# Editing a nanobody against the caspase-1 CARD

The target is the caspase recruitment domain (CARD) of human caspase-1, an inflammatory protease. The site is a mostly helical surface mixing hydrophobic, polar and charged side chains, bordered by both ends of the chain.

Target sequence: MADKVLKEKRKLFIRSMGEGTINGLLDELLQTRVLNKEEMEKVKRENATVMDKTRALIDSVIPKGAQACQICITYICEEDSYLAGTLGLSA

Starting nanobody: QLQLVESGGGLVQAGGSMRLSCAASGFTDEAVMGWHRQAPGKQRELVAKIVDDLTSEDDSVKGRFTISRDNTKNTVYLQMNSLKVEDTAVYYCAAYDLEGSRFGSYWGQGTQVTVSS

Computed backbone of the complex, before any changes:
Amino acid sequence: MADKVLKEKRKLFIRSMGEGTINGLLDELLQTRVLNKEEMEKVKRENATVMDKTRALIDSVIPKGAQACQICITYICEEDSYLAGTLGLSA
Amino acid sequence: QLQLVESGGGLVQAGGSMRLSCAASGFTDEAVMGWHRQAPGKQRELVAKIVDDLTSEDDSVKGRFTISRDNTKNTVYLQMNSLKVEDTAVYYCAAYDLEGSRFGSYWGQGTQVTVSS
């Protein structure tokens, strides 16, 4: 279950996220309607650092279910192979 | 057994419509399904994706192409309307799935879509 994987790897996800990837991921989640515009803007506005934005993002997506979490994982595996490797998703 | 089989491609006049089908088997309900295309001499590009009721279409086809699925038939569709010559490409069905912590991406063999003026 993708939500279980994201929960288990939450700390590593937050520690390893980069600025380019977080911005692209937010755009992806908006485009797929996992997040609405208000939720995305709140993540960006209320969180100064990449780590804080990542915390807010993950904590917003996990309650939306396994399919929403799979969109996050799929984006990372397709767009940031270094992060995917760090998270153990390709091993 | 994981399998993706595309169908529905062919020749169509500009302004016309066409529906592509992708028969998918062996994937979880968390699998992200998608359509990509590759025109001659170009990189393969994402056209649309779907998981459950969450869908998106690339800006270049938004309003003209619609991705959908029929879970009773394990089939994903790409409805292509208002086709343009620049939509000419090989269209590939793709699936992205996670089993445990292992991520996998899977591809069909592709179906040719040719749009003539």

Every structure and binding effect here is computed, not measured. Numbering runs sequentially along each chain rather than by an antibody scheme. Each step edits the parent sequence, meaning the best binder so far.

## Step 1

Q: Would changing valine 51 to phenylalanine, in the binder's CDR2 loop, make a stronger or a weaker candidate?

A: Far weaker, by prediction. Val51 rests against target Gln67 and Ile71, whereas the variant finds no reliable placement. The ring is probably too bulky here.

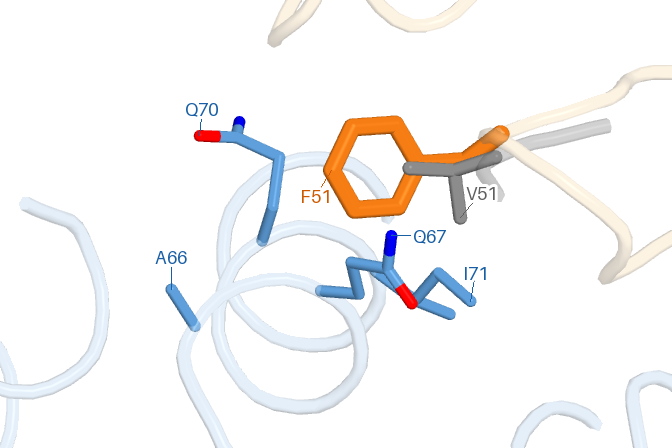
Valine 51 to phenylalanine, with the old side chain gray, the new one orange, and target Ala66, Gln67, Gln70 and Ile71 blue. Only one of the repeated predictions is pictured each time, with dashes for its possible hydrogen bonds; the discussion ignores those that don't recur across predictions.

## Step 2

Q: Do valine 51 to leucine and serine 56 to arginine, both in CDR2, make the binder stickier?

A: Yes, slightly stickier in the model, and both are kept. Leu51 adds target Gln70 to its contacts. Ser56 lay against target Gln31 and Thr32; Arg56 keeps Gln31 and forms salt bridges with Asp27 and Glu28. Positive charge plausibly suits this acidic patch, though the edits are not separated.

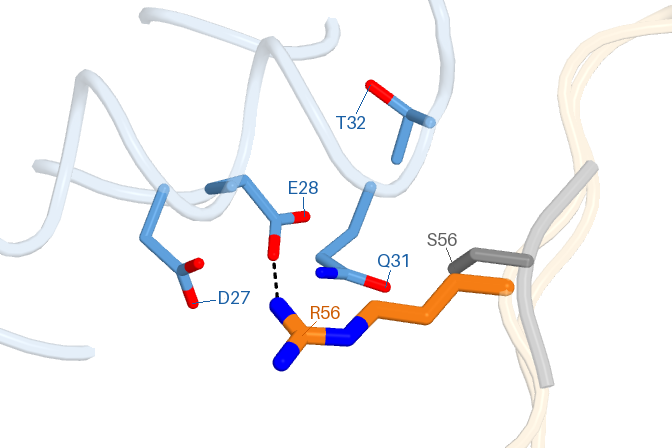
Serine 56 to arginine, with target Asp27, Glu28, Gln31 and Thr32.

## Step 3

Q: How does binding shift, if at all, with leucine 98 to tyrosine in CDR3?

A: Predicted binding shifts far downward. Leu98 nestles against target Ala2, Val5 and Ile73; tyrosine meets only Met1 and Val5. Binder Phe103 also loses its backbone hydrogen bond to target Leu89. This hydrophobic patch seems to fit leucine better than a long, polar-tipped ring.

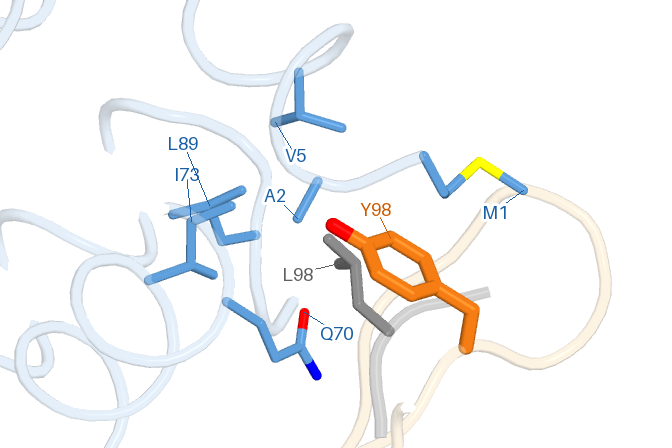
Leucine 98 to tyrosine, with target Met1, Ala2, Val5 and Ile73.

## Step 4

Q: Would glutamate 30 to arginine, in CDR1, give a stronger or a weaker candidate?

A: Much weaker, as computed. Glu30's backbone hydrogen bond to target Gln70 disappears, and Arg30 leans on target Met1. Positive charge may be unwelcome beside the target's amino terminus.

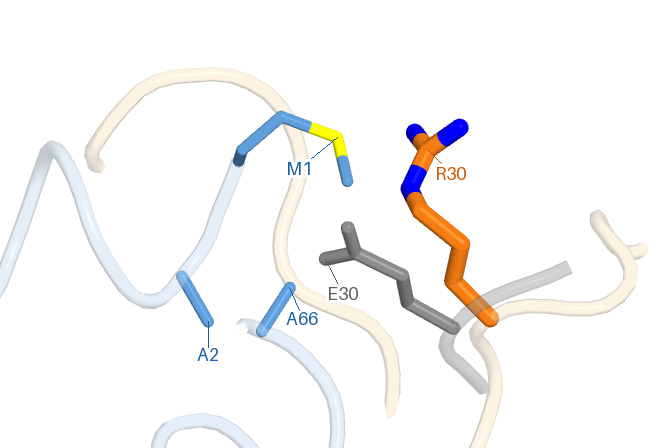
Glutamate 30 to arginine, with target Met1, Ala2 and Ala66.

## Step 5

Q: Do leucine 54 to tyrosine and threonine 55 to isoleucine, in CDR2, make the binder stickier?

A: Yes, far stickier by prediction, and both join the parent sequence. Leu54 touched only target Gln67; Tyr54 spreads across Thr32, Arg33, Val34, Gln67, Ala68 and Ile71. Binder position 55 hardly meets the target before or after. The broad ring is the likelier cause, although it is not tested alone.

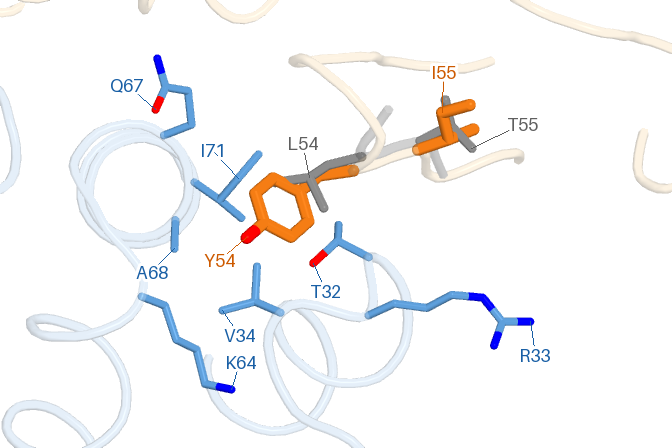
Leucine 54 to tyrosine and threonine 55 to isoleucine, with target Thr32, Arg33, Val34, Gln67, Ala68 and Ile71.

## Step 6

Q: Can you tell how binding shifts on returning leucine 51 to valine?

A: It shifts slightly upward in the model, so valine stays. It gives up target Gln70, which now touches binder Val32 and hydrogen-bonds with binder Asp97. The smaller residue may let its neighbors settle, which suggests that Arg56 drove the gain in step 2.

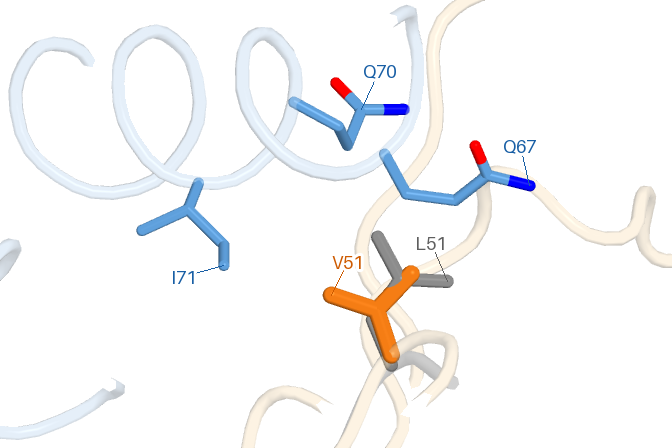
Leucine 51 to valine, with target Gln67, Gln70 and Ile71.

## Step 7

Q: Would valine 51 to leucine, with arginine 102 to phenylalanine in CDR3, be stronger or weaker?

A: Slightly weaker, by prediction. Leu51 regains target Gln70 while binder Val32 and Asp97 lose it, mirroring step 6. Phe102 lies against target Ser90 and Ala91, which arginine only grazed, without a net benefit.

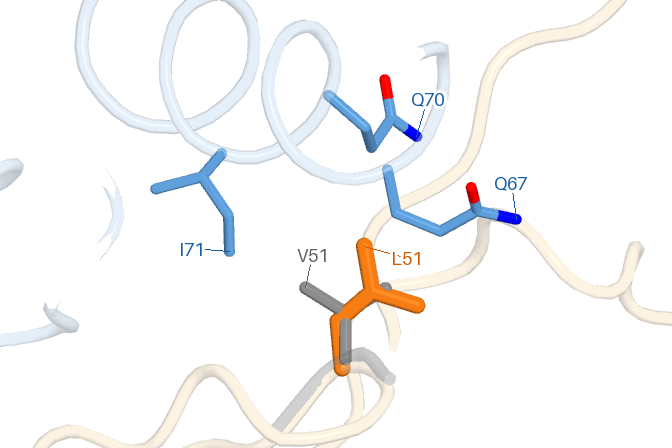
Valine 51 to leucine, with target Gln67, Gln70 and Ile71.

## Step 8

Q: Do leucine 98 to tyrosine and arginine 102 to phenylalanine make the binder stickier?

A: No, far less sticky, as modelled. Tyr98 trades target Ala2 for Gln70, which loses its hydrogen bond with binder Asp97. Phe102 touches target Ala91. Step 3 makes tyrosine the main suspect.

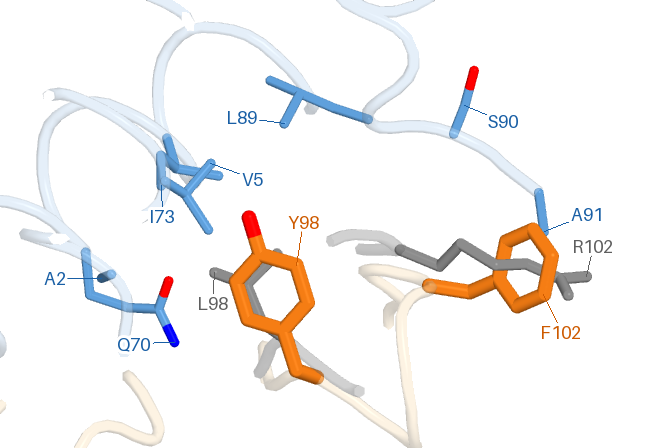
Leucine 98 to tyrosine and arginine 102 to phenylalanine, with target Ala2, Val5, Gln70, Ile73 and Ala91.

## Step 9

Q: How does binding shift with leucine 98 to tyrosine and serine 101 to glycine, both in CDR3?

A: Computed binding shifts downward. Tyr98 exchanges target Ala2 for Leu89, and glycine gives up serine's contact with target Val5. A poorer fit against the target's first helix may be responsible.

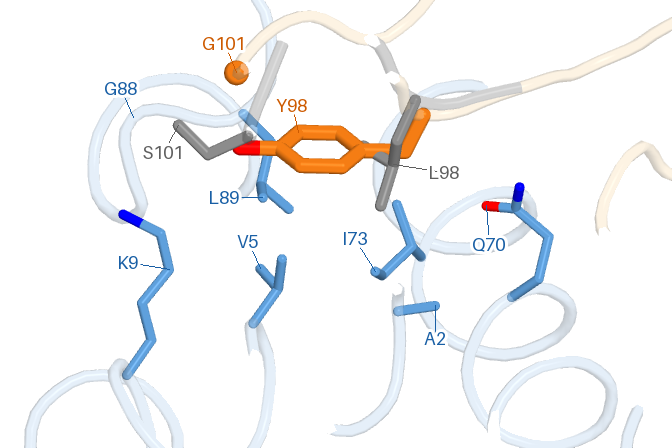
Leucine 98 to tyrosine and serine 101 to glycine, with target Ala2, Val5, Ile73 and Leu89.

## Step 10

Q: Would isoleucine 55 to glutamate and serine 101 to threonine give a stronger or a weaker candidate?

A: Far weaker, the prediction says. Ile55 only skimmed target Gln31 and Thr32, and Ser101 touched Val5. The variant cannot be placed with confidence, so contacts cannot tell us which edit matters.

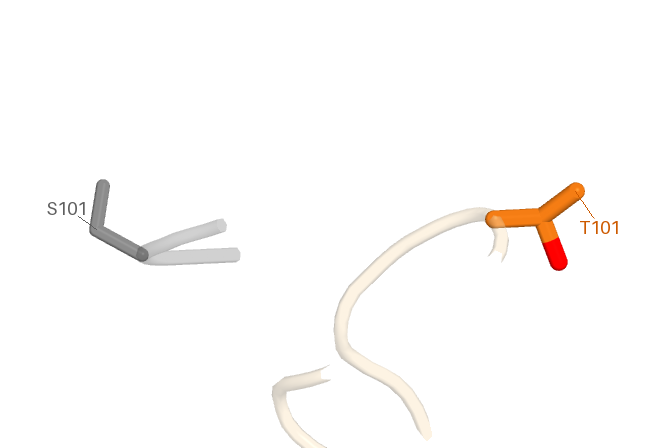
Serine 101 to threonine, with the old binder laid onto the new pose and no target residue near enough to draw.

## Step 11

Q: Do arginine 56 to leucine and leucine 98 to tyrosine make the binder stickier?

A: No, much less sticky by prediction, and no trustworthy arrangement emerges. Leucine cannot reproduce Arg56's salt bridges to target Asp27 and Glu28, and Tyr98 has already fared poorly alone. Both may contribute.

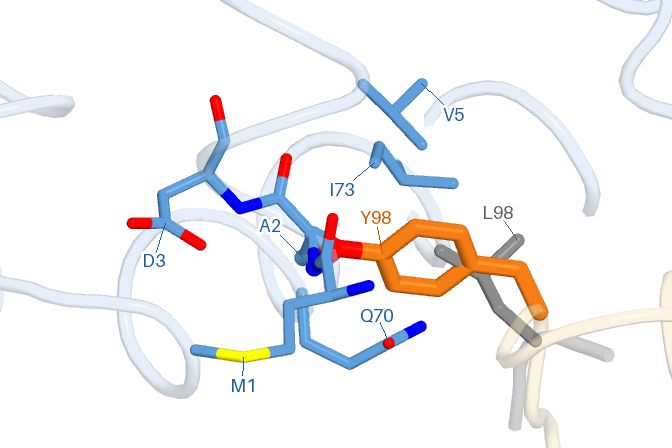
Leucine 98 to tyrosine, with target Met1, Ala2, Val5 and Ile73.

## Step 12

Q: How does binding shift, if at all, with aspartate 97 to alanine and serine 101 to glycine, in CDR3?

A: It shifts far downward in the model. Alanine loses Asp97's hydrogen bond to target Gln70, and glycine loses target Val5. Binder Glu30 also lets go of target Met1, Ala2 and Ala66, so the disturbance appears to reach CDR1.

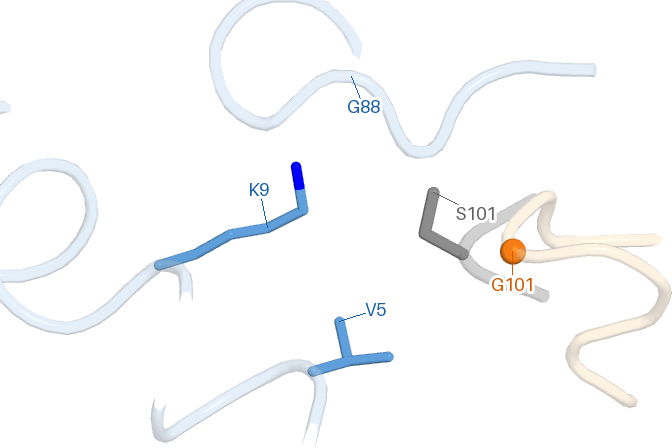
Serine 101 to glycine, with target Val5, Lys9 and Gly88.

## Step 13

Q: Would arginine 56 to lysine, with tyrosine 96 to glutamine in CDR3, be stronger or weaker?

A: Slightly weaker, as computed. Lys56 keeps the salt bridge to target Glu28 and hydrogen-bonds to Gln31, but misses Asp27. Gln96 retains target Thr74 and loses Glu78. Preserving the positive charge may limit the cost.

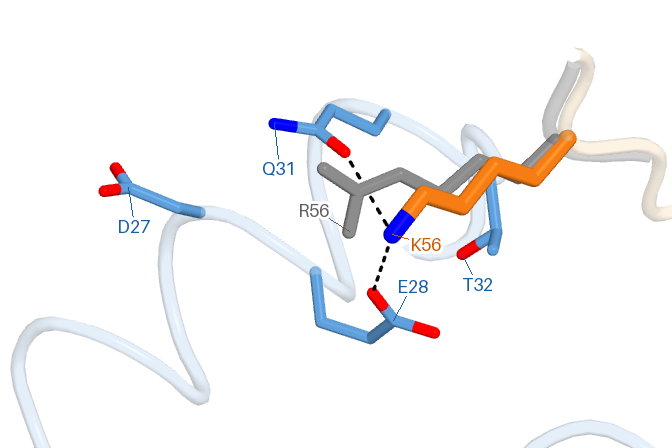
Arginine 56 to lysine, with target Asp27, Glu28, Gln31 and Thr32.

## Step 14

Q: Do valine 51 to glutamate and isoleucine 55 to histidine make the binder stickier?

A: No, it is predicted to be far less sticky, and its placement is uncertain. Putting a charge where Val51 met target Gln67 and hydrophobic Ile71 is probably costly, though histidine at the interface's edge may contribute.

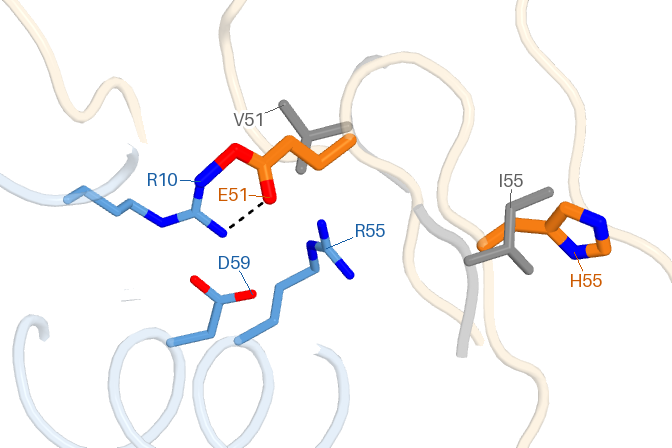
Valine 51 to glutamate and isoleucine 55 to histidine, with the old binder laid onto the new pose and target Arg10, Arg55 and Asp59 drawn.

## Step 15

Q: Can you tell how binding shifts with serine 101 to glycine alone?

A: Predicted binding hardly shifts, and the parent sequence stands. Contact with target Val5 goes, while binder Arg102 gains hydrogen bonds to the backbone of target Gly88 and Ser90. This points to Tyr98 in step 9 and Ala97 in step 12 as the damaging edits.

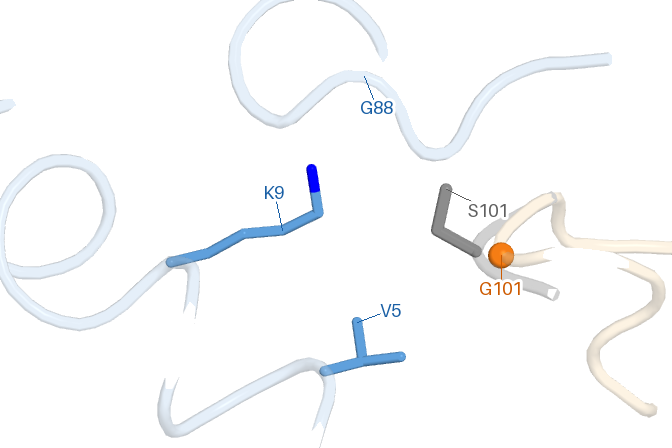
Serine 101 to glycine, with target Val5, Lys9 and Gly88.

## Step 16

Q: Would leucine 98 to tryptophan and arginine 102 to methionine give a stronger or a weaker candidate?

A: Weaker, by prediction. Trp98 loses target Ala2 but adds Met1, Leu89 and a hydrogen bond to Gln70. Met102 settles against target Ser90 and Ala91. These added contacts do not explain the decline; crowding by the large ring is one possibility.

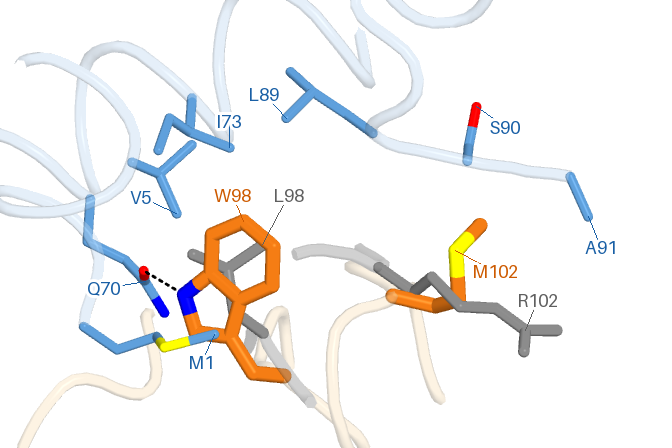
Leucine 98 to tryptophan and arginine 102 to methionine, with target Met1, Gln70, Leu89, Ser90 and Ala91.

## Step 17

Q: Do isoleucine 55 to tyrosine and leucine 98 to histidine make the binder stickier?

A: No, about equally sticky in the model, and neither is kept. Unlike isoleucine, Tyr55 engages the target, hydrogen-bonding with Arg33 and the backbone of Thr32. His98 leaves target Ala2, Val5 and Ile73 for Met1. A gain may be cancelling a loss.

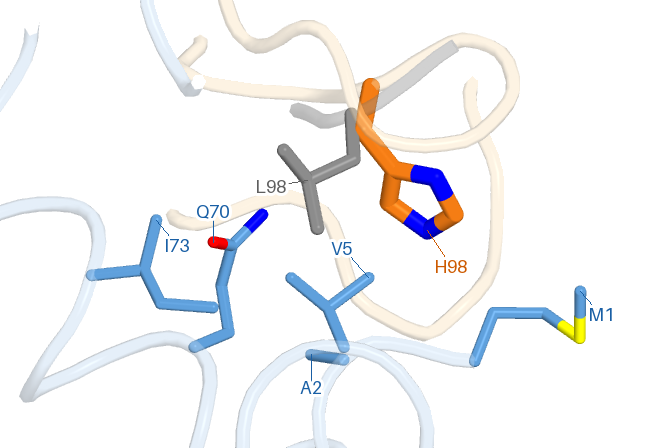
Leucine 98 to histidine, with target Met1, Ala2, Val5 and Ile73.

## What the predictions favor

The best design is the parent sequence from step 6, carrying leucine 54 to tyrosine, threonine 55 to isoleucine and serine 56 to arginine. It is predicted to bind far better than the start, with a confidently modelled interface.

Final nanobody: QLQLVESGGGLVQAGGSMRLSCAASGFTDEAVMGWHRQAPGKQRELVAKIVDDYIREDDSVKGRFTISRDNTKNTVYLQMNSLKVEDTAVYYCAAYDLEGSRFGSYWGQGTQVTVSS

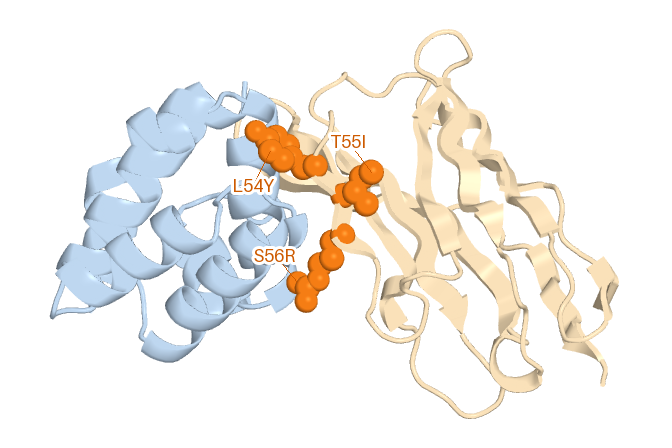
The final complex, with the target pale blue, the binder pale orange and side chains that differ from the start as orange spheres.

In CDR2, the predictions favor a small hydrophobic valine at 51 against target Ile71, a broad tyrosine at 54 spanning target Val34 and Ala68, and arginine at 56 facing target Asp27 and Glu28.

Elsewhere they favor keeping binder Glu30 near the target's amino terminus, Asp97 hydrogen-bonded to target Gln70, and Leu98 on the hydrophobic patch of target Ala2, Val5 and Ile73. The binder's aromatic Tyr96 and Phe103 cover target Thr74 and Glu78, though neither is tested alone, while the side chain of Ser101 appears dispensable.

They disfavor a large ring, and probably a negative charge, at binder position 51, arginine at 30, and tyrosine or probably tryptophan at 98. Removing the charge at 56 or the hydrogen bond at 97 also looks costly, although that evidence comes from paired edits.